Nanobody substitutions against a Croceicoccus PilZ domain-containing protein

A tryptophan on a β-strand marks this site on the target, a PilZ domain-containing protein from Croceicoccus. A histidine, several small strand residues and a loop bearing aspartate and asparagine also line the site. All structures and outcomes here are model predictions, and experiments might show otherwise.

Target sequence: MHALLQRKRPSAQARPRRYATAVGLTIPANLRPSGGRGFSTVVHDFSIGGFSGTAAEPLREGTLCWLYVPGIEPLACEVIWWRDNAVGCAFHDLLDFGTYETIVAGCRIPARL

Starting nanobody: QVQLQESGGGLVQAGGSLRLSCAASGSVTRNDLMGWYRQAPGKQRELLASIIGDDFTDYADSVKDRFTISRDNAKNTVYLQINSLKPEDTAVYYCNSVKFRGFRGPDSYWGQGTQVTVSS

The two are predicted to dock like this:
């Protein structure tokens, strides 16, 4: 019963591996650290394994967070790094293709020349 | 590599205004996170405003009604308009650029700073 209501955690290390990245993406979202208040973030370098984005307040490596993208269920993640108003996070579970495609297709910013 | 050059600081009377400029060179694009910070003597450096893309801006509460960040992509320059200046705004103002590199962490670059001094 409880297993049906929880996201399955990865069996491997939580640190991200290199995945295909949707470069040039700008996604308004909300990031909520465990036990803390959520804050607005602008997500960049989005992949099925994780993302980077804006974060004005420092976050410790290993902090559990939830990423809230409008229209998508909350995405569990973990802080990999924070530096100078920016944060990088890894998702606990790789995103399924449908979720990833929905986010990327709805939020791409065209390249300018 | 990224090089940042601030300008536009100086001495100004309380209530006055200045426009700070950050001329960026190298590989800076609108996808990089640009920020303005300041550091007063004896205090820690504080984030004032940031911009990514054309119009995703954020401000510290202490300045959100007086300061405005903007950019001119044709000149590769980021501005900070600082209005209604007070003596407590006296500080060195720094431009920062963060280039995202996915999970490898960011590259972060700083300018040398420009002094703003507000007299009463």
């Amino acid at each position: 019963m409880h297993a049906l209501l929880q996201r399955k955690r990865p069996s491997a290390q939580a640190r991200p591996r290199r995945y295909a990245t949707a470069v040039g993406l700008t996604i308004p979202a909300n990031l909520r650290p465990s036990g803390g208040r959520g804050f607005s973030t602008v997500v960049h370098d989005f992949s099925i394994g994780g993302f980077s984005g804006t974060a004005a307040e420092p976050l410790r490596e290993g902090t559990l967070c939830w990423l809230y993208v409008p229209g998508i269920e909350p995405l569990a993640c973990e802080v990999i790094w924070w530096r100078d108003n920016a944060v990088g996070c890894a998702f606990h579970d790789l995103l399924d293709f449908g979720t990833y495609e929905t986010i990327v297709a709805g939020c791409r910013i065209p390249a300018r020349l | 590599q990224v090089q940042l050059q601030e300008s536009g600081g100086g001495l100004v009377q309380a209530g006055g205004s200045l426009r700070l400029s950050c001329a960026a060179s190298g590989s800076v694009t609108r996808n990089d996170l640009m920020g303005w910070y300041r550091q007063a003597p004896g205090k820690q450096r504080e984030l004032l405003a940031s911009i990514i893309g054309d119009d995703f801006t954020d401000y510290a509460d202490s300045v959100k009604d007086r300061f405005t960040i903007s950019r001119d992509n044709a000149k590769n320059t980021v501005y900070l308009q600082i209005n209604s200046l007070k003596p407590e705004d006296t500080a060195v103002y720094y431009c920062n650029s963060v280039k995202f590199r996915g999970f490898r962490g960011p590259d972060s670059y700083w300018g040398q700073g420009t002094q703003v001094t507000v007299s009463s």

Residues are numbered sequentially along each chain, without an antibody numbering scheme. Every substitution is in the nanobody, and each trial is built on and compared with the baseline, the best design so far.

Trial 1 makes Ile52Trp + Asp54Trp in CDR2, and predicted affinity falls sharply. Ile52 lies against target Val42 and His44, while Asp54 has no stable partner. The variant cannot be placed reliably on the target. Two indole rings may be too bulky here, though their effects cannot be separated.

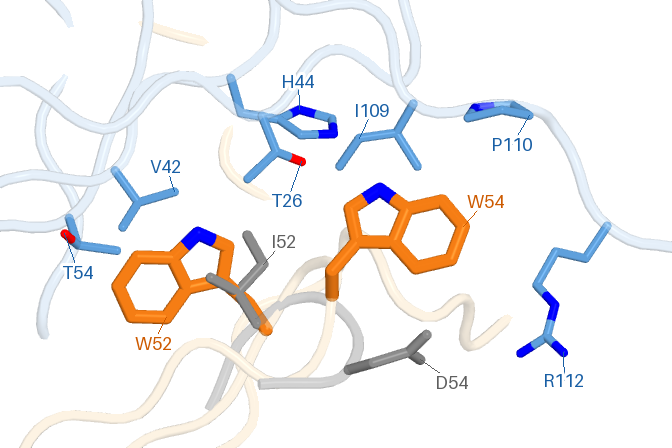
Ile52Trp + Asp54Trp overlaid on the baseline pose near target Val42 and His44, with old side chains gray, new ones orange and target residues blue. Throughout, dashed lines are the polar contacts of just the one model drawn; the text goes by what most predictions agree on, which may be fewer bonds.

In trial 2, Leu33Phe in CDR1 is predicted to be strongly deleterious. Leu33 rests on target Thr54 and Asn85, and with phenylalanine the model finds no dependable binding mode. Both side chains are hydrophobic, so the likely problem is shape: a rigid ring may not fit where branched leucine does.

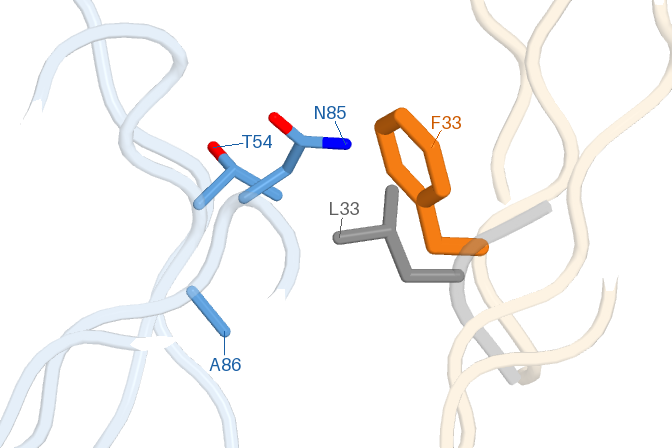
Leu33Phe with target Thr54, Asn85 and Ala86.

Trial 3, Phe100Gln + Arg101Tyr + Gly102Leu in CDR3, underperforms badly in silico. In the baseline, Phe100 sits among target His44, Ser52, Gly53, Trp81 and Ala86. Arg101 only grazes target Asp45, and the Gly102 backbone hydrogen-bonds to target Asp45 and Trp81. The variant has no convincing pose. Losing the ring or crowding the glycine position could each explain this.

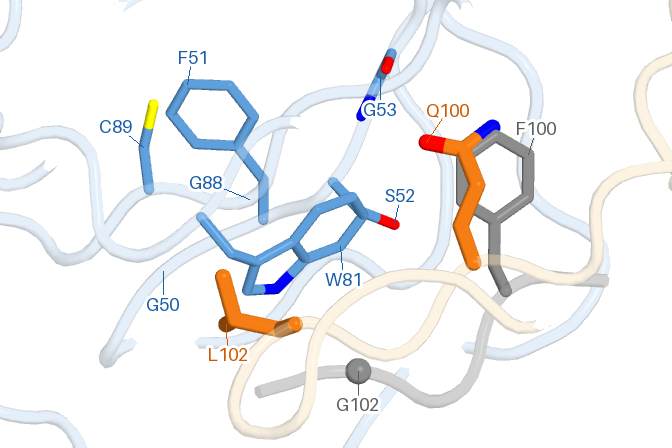
Phe100Gln and Gly102Leu overlaid on the baseline pose near target Ser52, Gly53 and Trp81.

With Asn96Phe + Gly102Asn + Phe103Tyr in trial 4, the nanobody is much less likely to bind, by the model. These CDR3 substitutions replace a residue that brushes target Asp84, the hydrogen-bonding glycine, and a ring lying on target Pro16, Gly49 and Gly50. The modelled complex becomes too uncertain to show new contacts or assign blame.

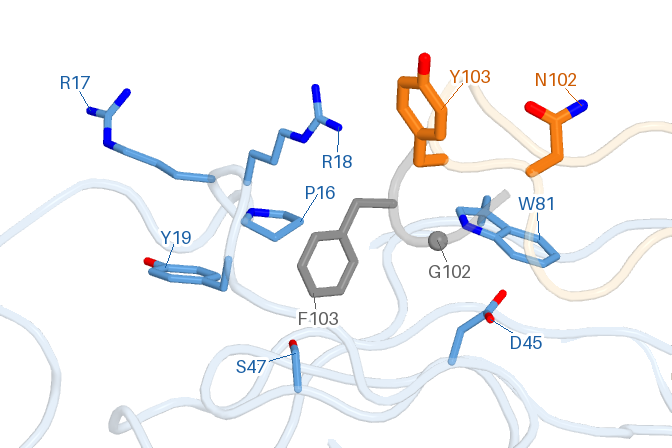
Phe103Tyr and Gly102Asn overlaid on the baseline pose near target Pro16, Asp45 and Trp81.

Trial 5 pairs Asp54Tyr + Gly102Arg and is predicted to weaken binding greatly. Arginine could in principle pair with target Asp45, but no reliable pose emerges. Since the nanobody's Asp54 has no steady contact to lose, suspicion falls on replacing Gly102, whose lack of a side chain may let the backbone approach the target closely. The tyrosine could also contribute.

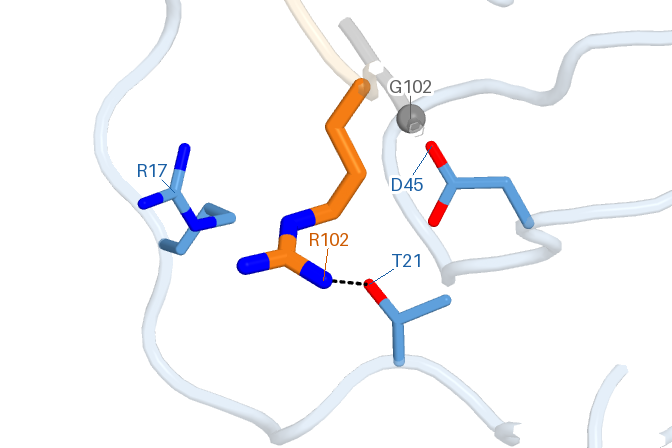
Gly102Arg with target Arg17, Thr21 and Asp45.

Predicted affinity falls steeply in trial 6, with Phe56Glu + Gly102Arg + Gly105Ser. Phe56 in CDR2 covers target Thr26, Pro28 and Val42, a largely nonpolar patch that should suit a carboxylate poorly. Gly102 is again replaced, and Gly105 has only a glancing contact with target Trp81. The variant's placement is uncertain, and no substitution can be singled out.

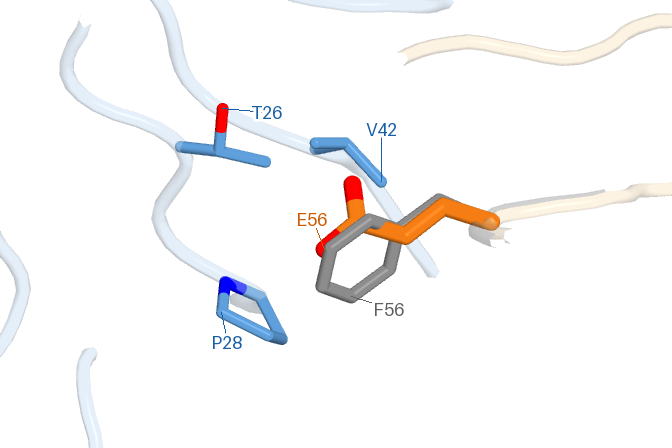
Phe56Glu overlaid on the baseline pose beside target Thr26, Pro28 and Val42.

Trial 7, Asn31Leu + Asp58Phe + Phe103Met, outperforms the baseline in silico. In CDR1, Asn31 scarcely reaches target Gly24 and His44, whereas leucine packs against both. In CDR2, Asp58 has no steady partner, whereas phenylalanine meets target Ala56. Met103 keeps target Gly49 and Gly50, trades Pro16 for Cys89 and Ala90, and makes a backbone hydrogen bond to Trp81. Added nonpolar contact plausibly explains the gain. All three substitutions enter the baseline.

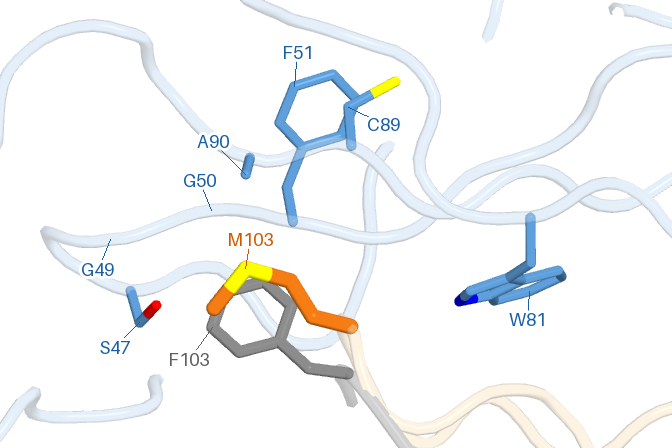
Phe103Met with target Gly49, Gly50, Trp81, Cys89 and Ala90.

In trial 8, Ser50Pro + Phe58Leu in CDR2 is predicted to be highly deleterious. Ser50 hydrogen-bonds to target Asn85, which proline hardly touches. Leu58 leaves target Ala56 and only skims Ser40. Elsewhere, Leu31 loses target His44, Phe56 loses target Pro28, and Gly102 loses its bond to target Trp81. Such scattered losses suggest a shifted interface, perhaps because proline distorts the backbone or leucine cannot stand in for the ring.

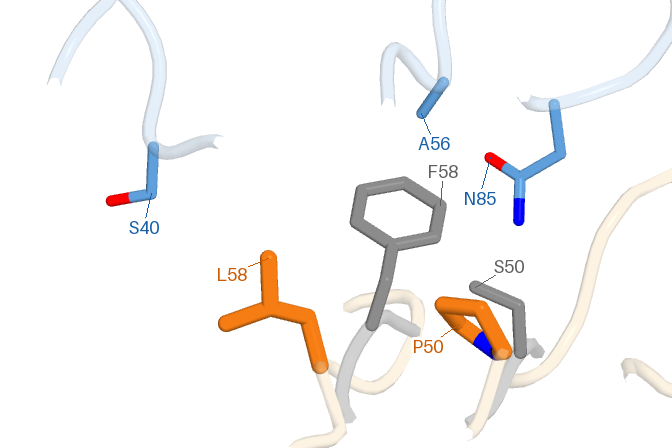
Phe58Leu and Ser50Pro with target Ser40, Ala56 and Asn85.

Ser50Glu + Pro106Asp, trial 9, makes binding far less likely, by the model. Besides the bond from Ser50 to target Asn85, the baseline has CDR3 Pro106 lying on target Trp81 and Arg83, with a backbone hydrogen bond to the arginine. The variant has no trustworthy pose. Two new charges may be costly to bury, and aspartate lacks the ring with which proline covers tryptophan and stiffens the loop.

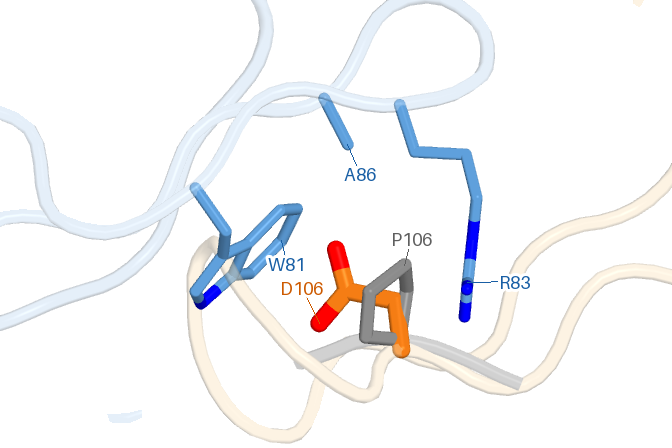
Pro106Asp overlaid on the baseline pose near target Trp81, Arg83 and Ala86.

Trial 10 combines Gly102Arg + Met103Leu and underperforms by a wide margin in silico. The baseline's Gly102 backbone bonds to target Asp45, Ser52 and Trp81, while Met103 lies over target Gly49, Gly50, Cys89 and Ala90. The model cannot settle on a pose for the variant. Leucine is the milder change, so the repeated losses point toward Gly102, although it has not been replaced alone.

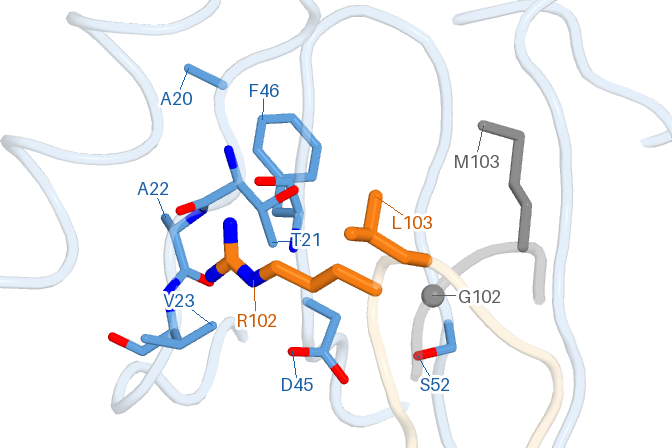
Met103Leu and Gly102Arg overlaid on the baseline pose near target Asp45, Phe46 and Ser52.

Trial 11 restores the starting residue with Met103Phe, which is predicted to strengthen binding. The ring keeps target Gly50 and the backbone bond to Trp81, but gives up Gly49, Cys89 and Ala90. Nanobody Val98 gains target Asp84, while Leu31 stops packing on target His44 and Gly102 loses its bond to target Trp81. These contacts do not readily explain the improvement. It does suggest that the gain in trial 7 comes from position 31, position 58 or both. Phe103 is carried forward.

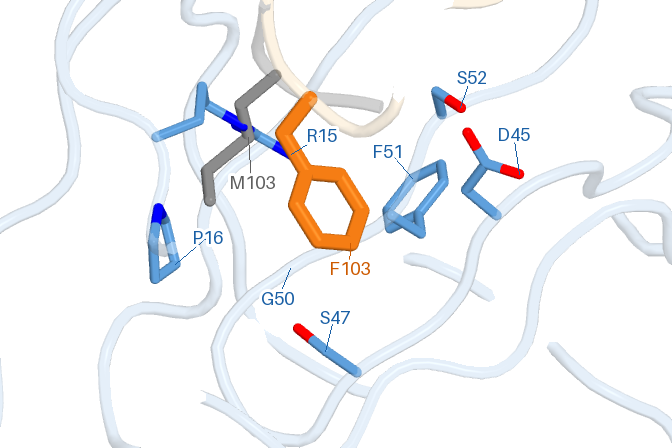
Met103Phe with target Ser47, Gly50 and Phe51.

Leu31Phe, in trial 12, is predicted to be neutral. Leu31 touches target Gly24 and makes a backbone hydrogen bond to His44, while Phe31 has no lasting contact. Nanobody Asp32 now packs and hydrogen-bonds with target His44, and Leu33 gains target Ala86, though Val98 loses target Asp84. The neighbors seem to compensate. The baseline keeps leucine.

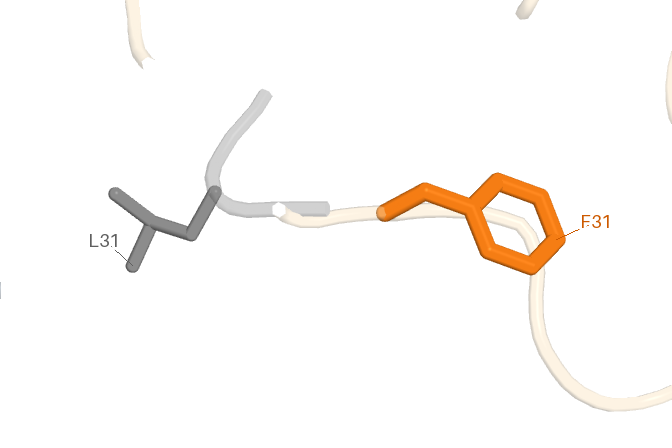
Leu31Phe with the earlier nanobody overlaid on the new pose and no target residue near enough to draw.

Trial 13 is Ser108His in CDR3, and predicted affinity falls markedly. Ser108 hydrogen-bonds to target Asp84, and with histidine no credible pose remains. Histidine can also donate a hydrogen bond, so its greater size and different geometry are the likely obstacles.

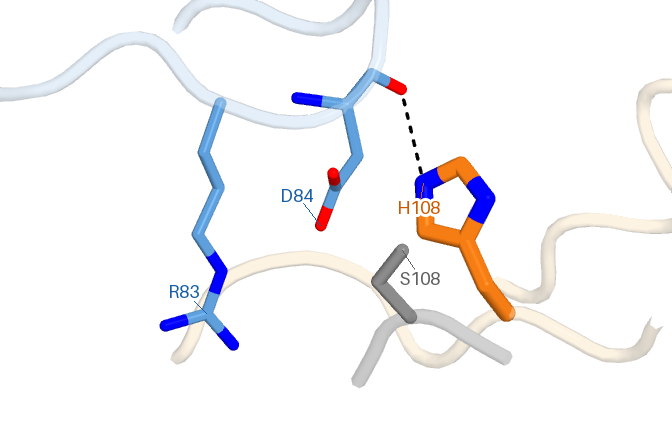
Ser108His with target Arg83 and Asp84.

In trial 14, Arg104Met in CDR3 leaves predicted affinity essentially unchanged. Both residues hydrogen-bond to target Trp81 through the backbone, which probably explains why the charge is dispensable. Arg104 stays in the baseline.

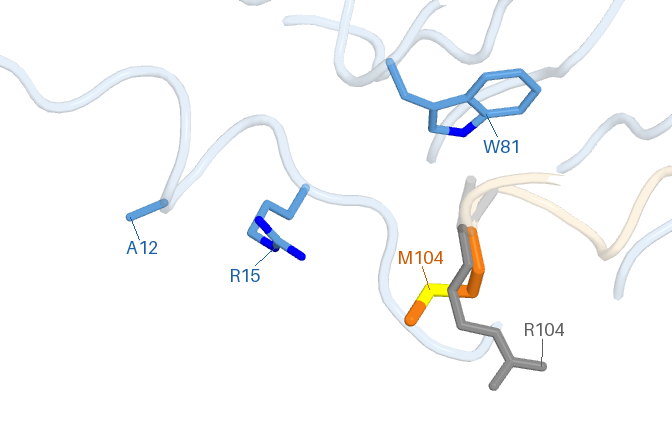
Arg104Met with target Ala12, Arg15 and Trp81.

Trial 15, Leu33Tyr + Phe100Asp, is predicted to weaken binding severely. Leu33 normally meets target Thr54 and Asn85, and Phe100 covers target His44, Ser52, Gly53 and Ala86. The variant cannot be positioned with confidence. Tyrosine may repeat the poor fit of phenylalanine at position 33, and aspartate puts a small charged group in place of a broad nonpolar face. Either might be enough.

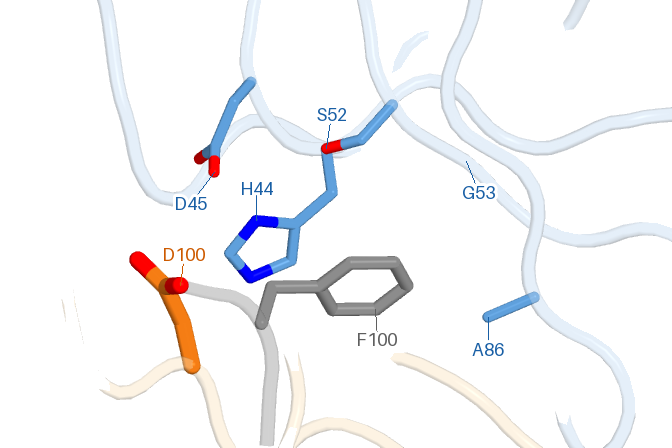
Phe100Asp overlaid on the baseline pose among target His44, Ser52, Gly53 and Ala86.

Phe58Trp + Gly105Ser, trial 16, is predicted to be beneficial. Trp58 keeps the contact with target Ala56 using a larger ring, and Ser105 packs against target Trp81, which glycine only brushes. Ser50 loses its hydrogen bond to target Asn85 and Val98 its contact with target Asp84, so neither interaction appears essential. Fuller packing at either substituted position could account for the gain, and both join the baseline.

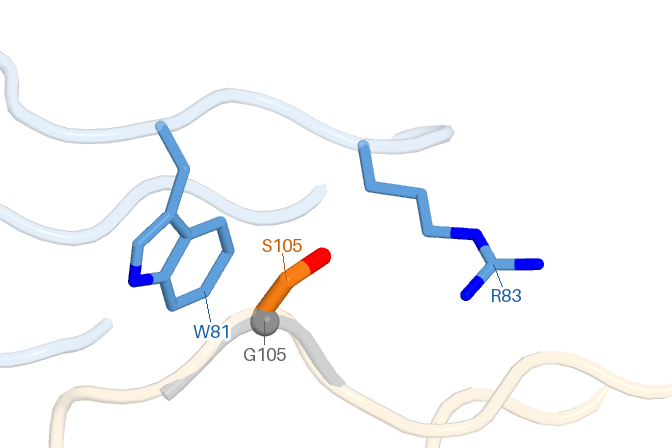
Gly105Ser with target Trp81 and Arg83.

Trial 17, Ser105Ala, performs about the same as the baseline in silico. Alanine rests on target Trp81 as serine does, suggesting that the contact needs no hydroxyl. Ser105 is retained.

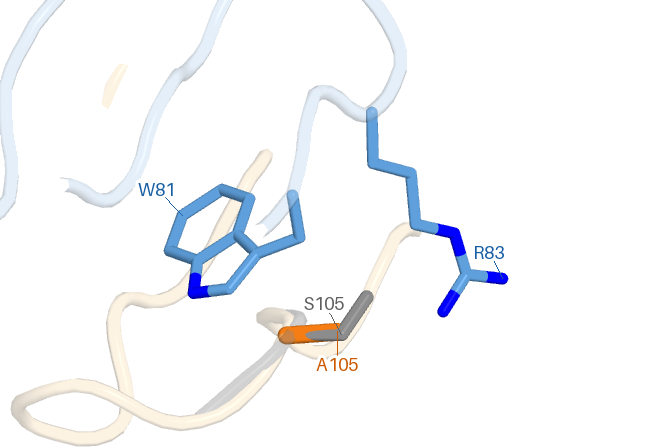
Ser105Ala with target Trp81 and Arg83.

The best design overall comes from trial 16 and differs from the start by Asn31Leu + Asp58Trp + Gly105Ser. It far outperforms the starting nanobody in silico, and its interface is modelled with confidence.

Final nanobody: QVQLQESGGGLVQAGGSLRLSCAASGSVTRLDLMGWYRQAPGKQRELLASIIGDDFTWYADSVKDRFTISRDNAKNTVYLQINSLKPEDTAVYYCNSVKFRGFRSPDSYWGQGTQVTVSS

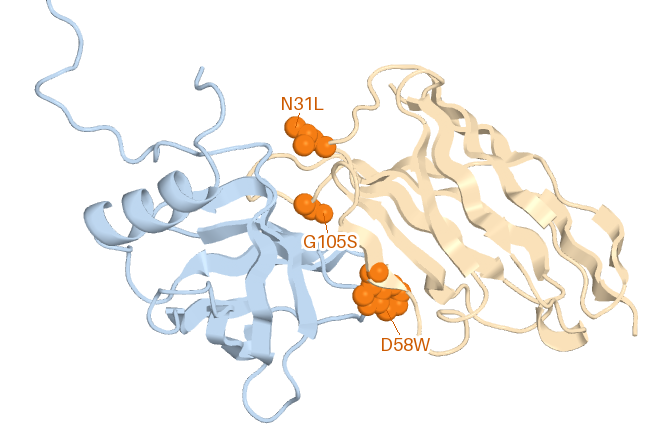
The final complex, with the target pale blue, the nanobody pale orange and side chains that differ from the start as orange spheres.

Against this target, the predictions favor a CDR3 that fits closely over the strands. Phe100 covers target His44, Ser52, Gly53 and Ala86, and the Gly102 backbone bonds to target Asp45 and Ser52. Phe103, preferred over methionine, lies on target Phe46, Ser47, Gly50 and Phe51, with a backbone bond to Trp81. Serine or alanine at position 105 joins Pro106 against target Trp81, while Pro106 and Ser108 meet target Arg83 and the small Ser108 bonds to target Asp84.

Outside CDR3, the predictions favor nonpolar cover: Leu33 on target Thr54 and Asn85, Ile52 on target Val42, Phe56 on target Thr26, Pro28 and Val42, and an aromatic residue at position 58 joining framework Leu47 on target Ala56. Position 31 accepts leucine or phenylalanine, and position 104 arginine or methionine.

The clearest things to avoid, by the model, are an aromatic ring at position 33 and histidine at position 108. Replacing Gly102, putting polar or acidic residues at positions 56, 100 or 106, altering Ser50 and adding bulk at positions 52 and 54 are also disfavored, though these were tested only in combination with other substitutions.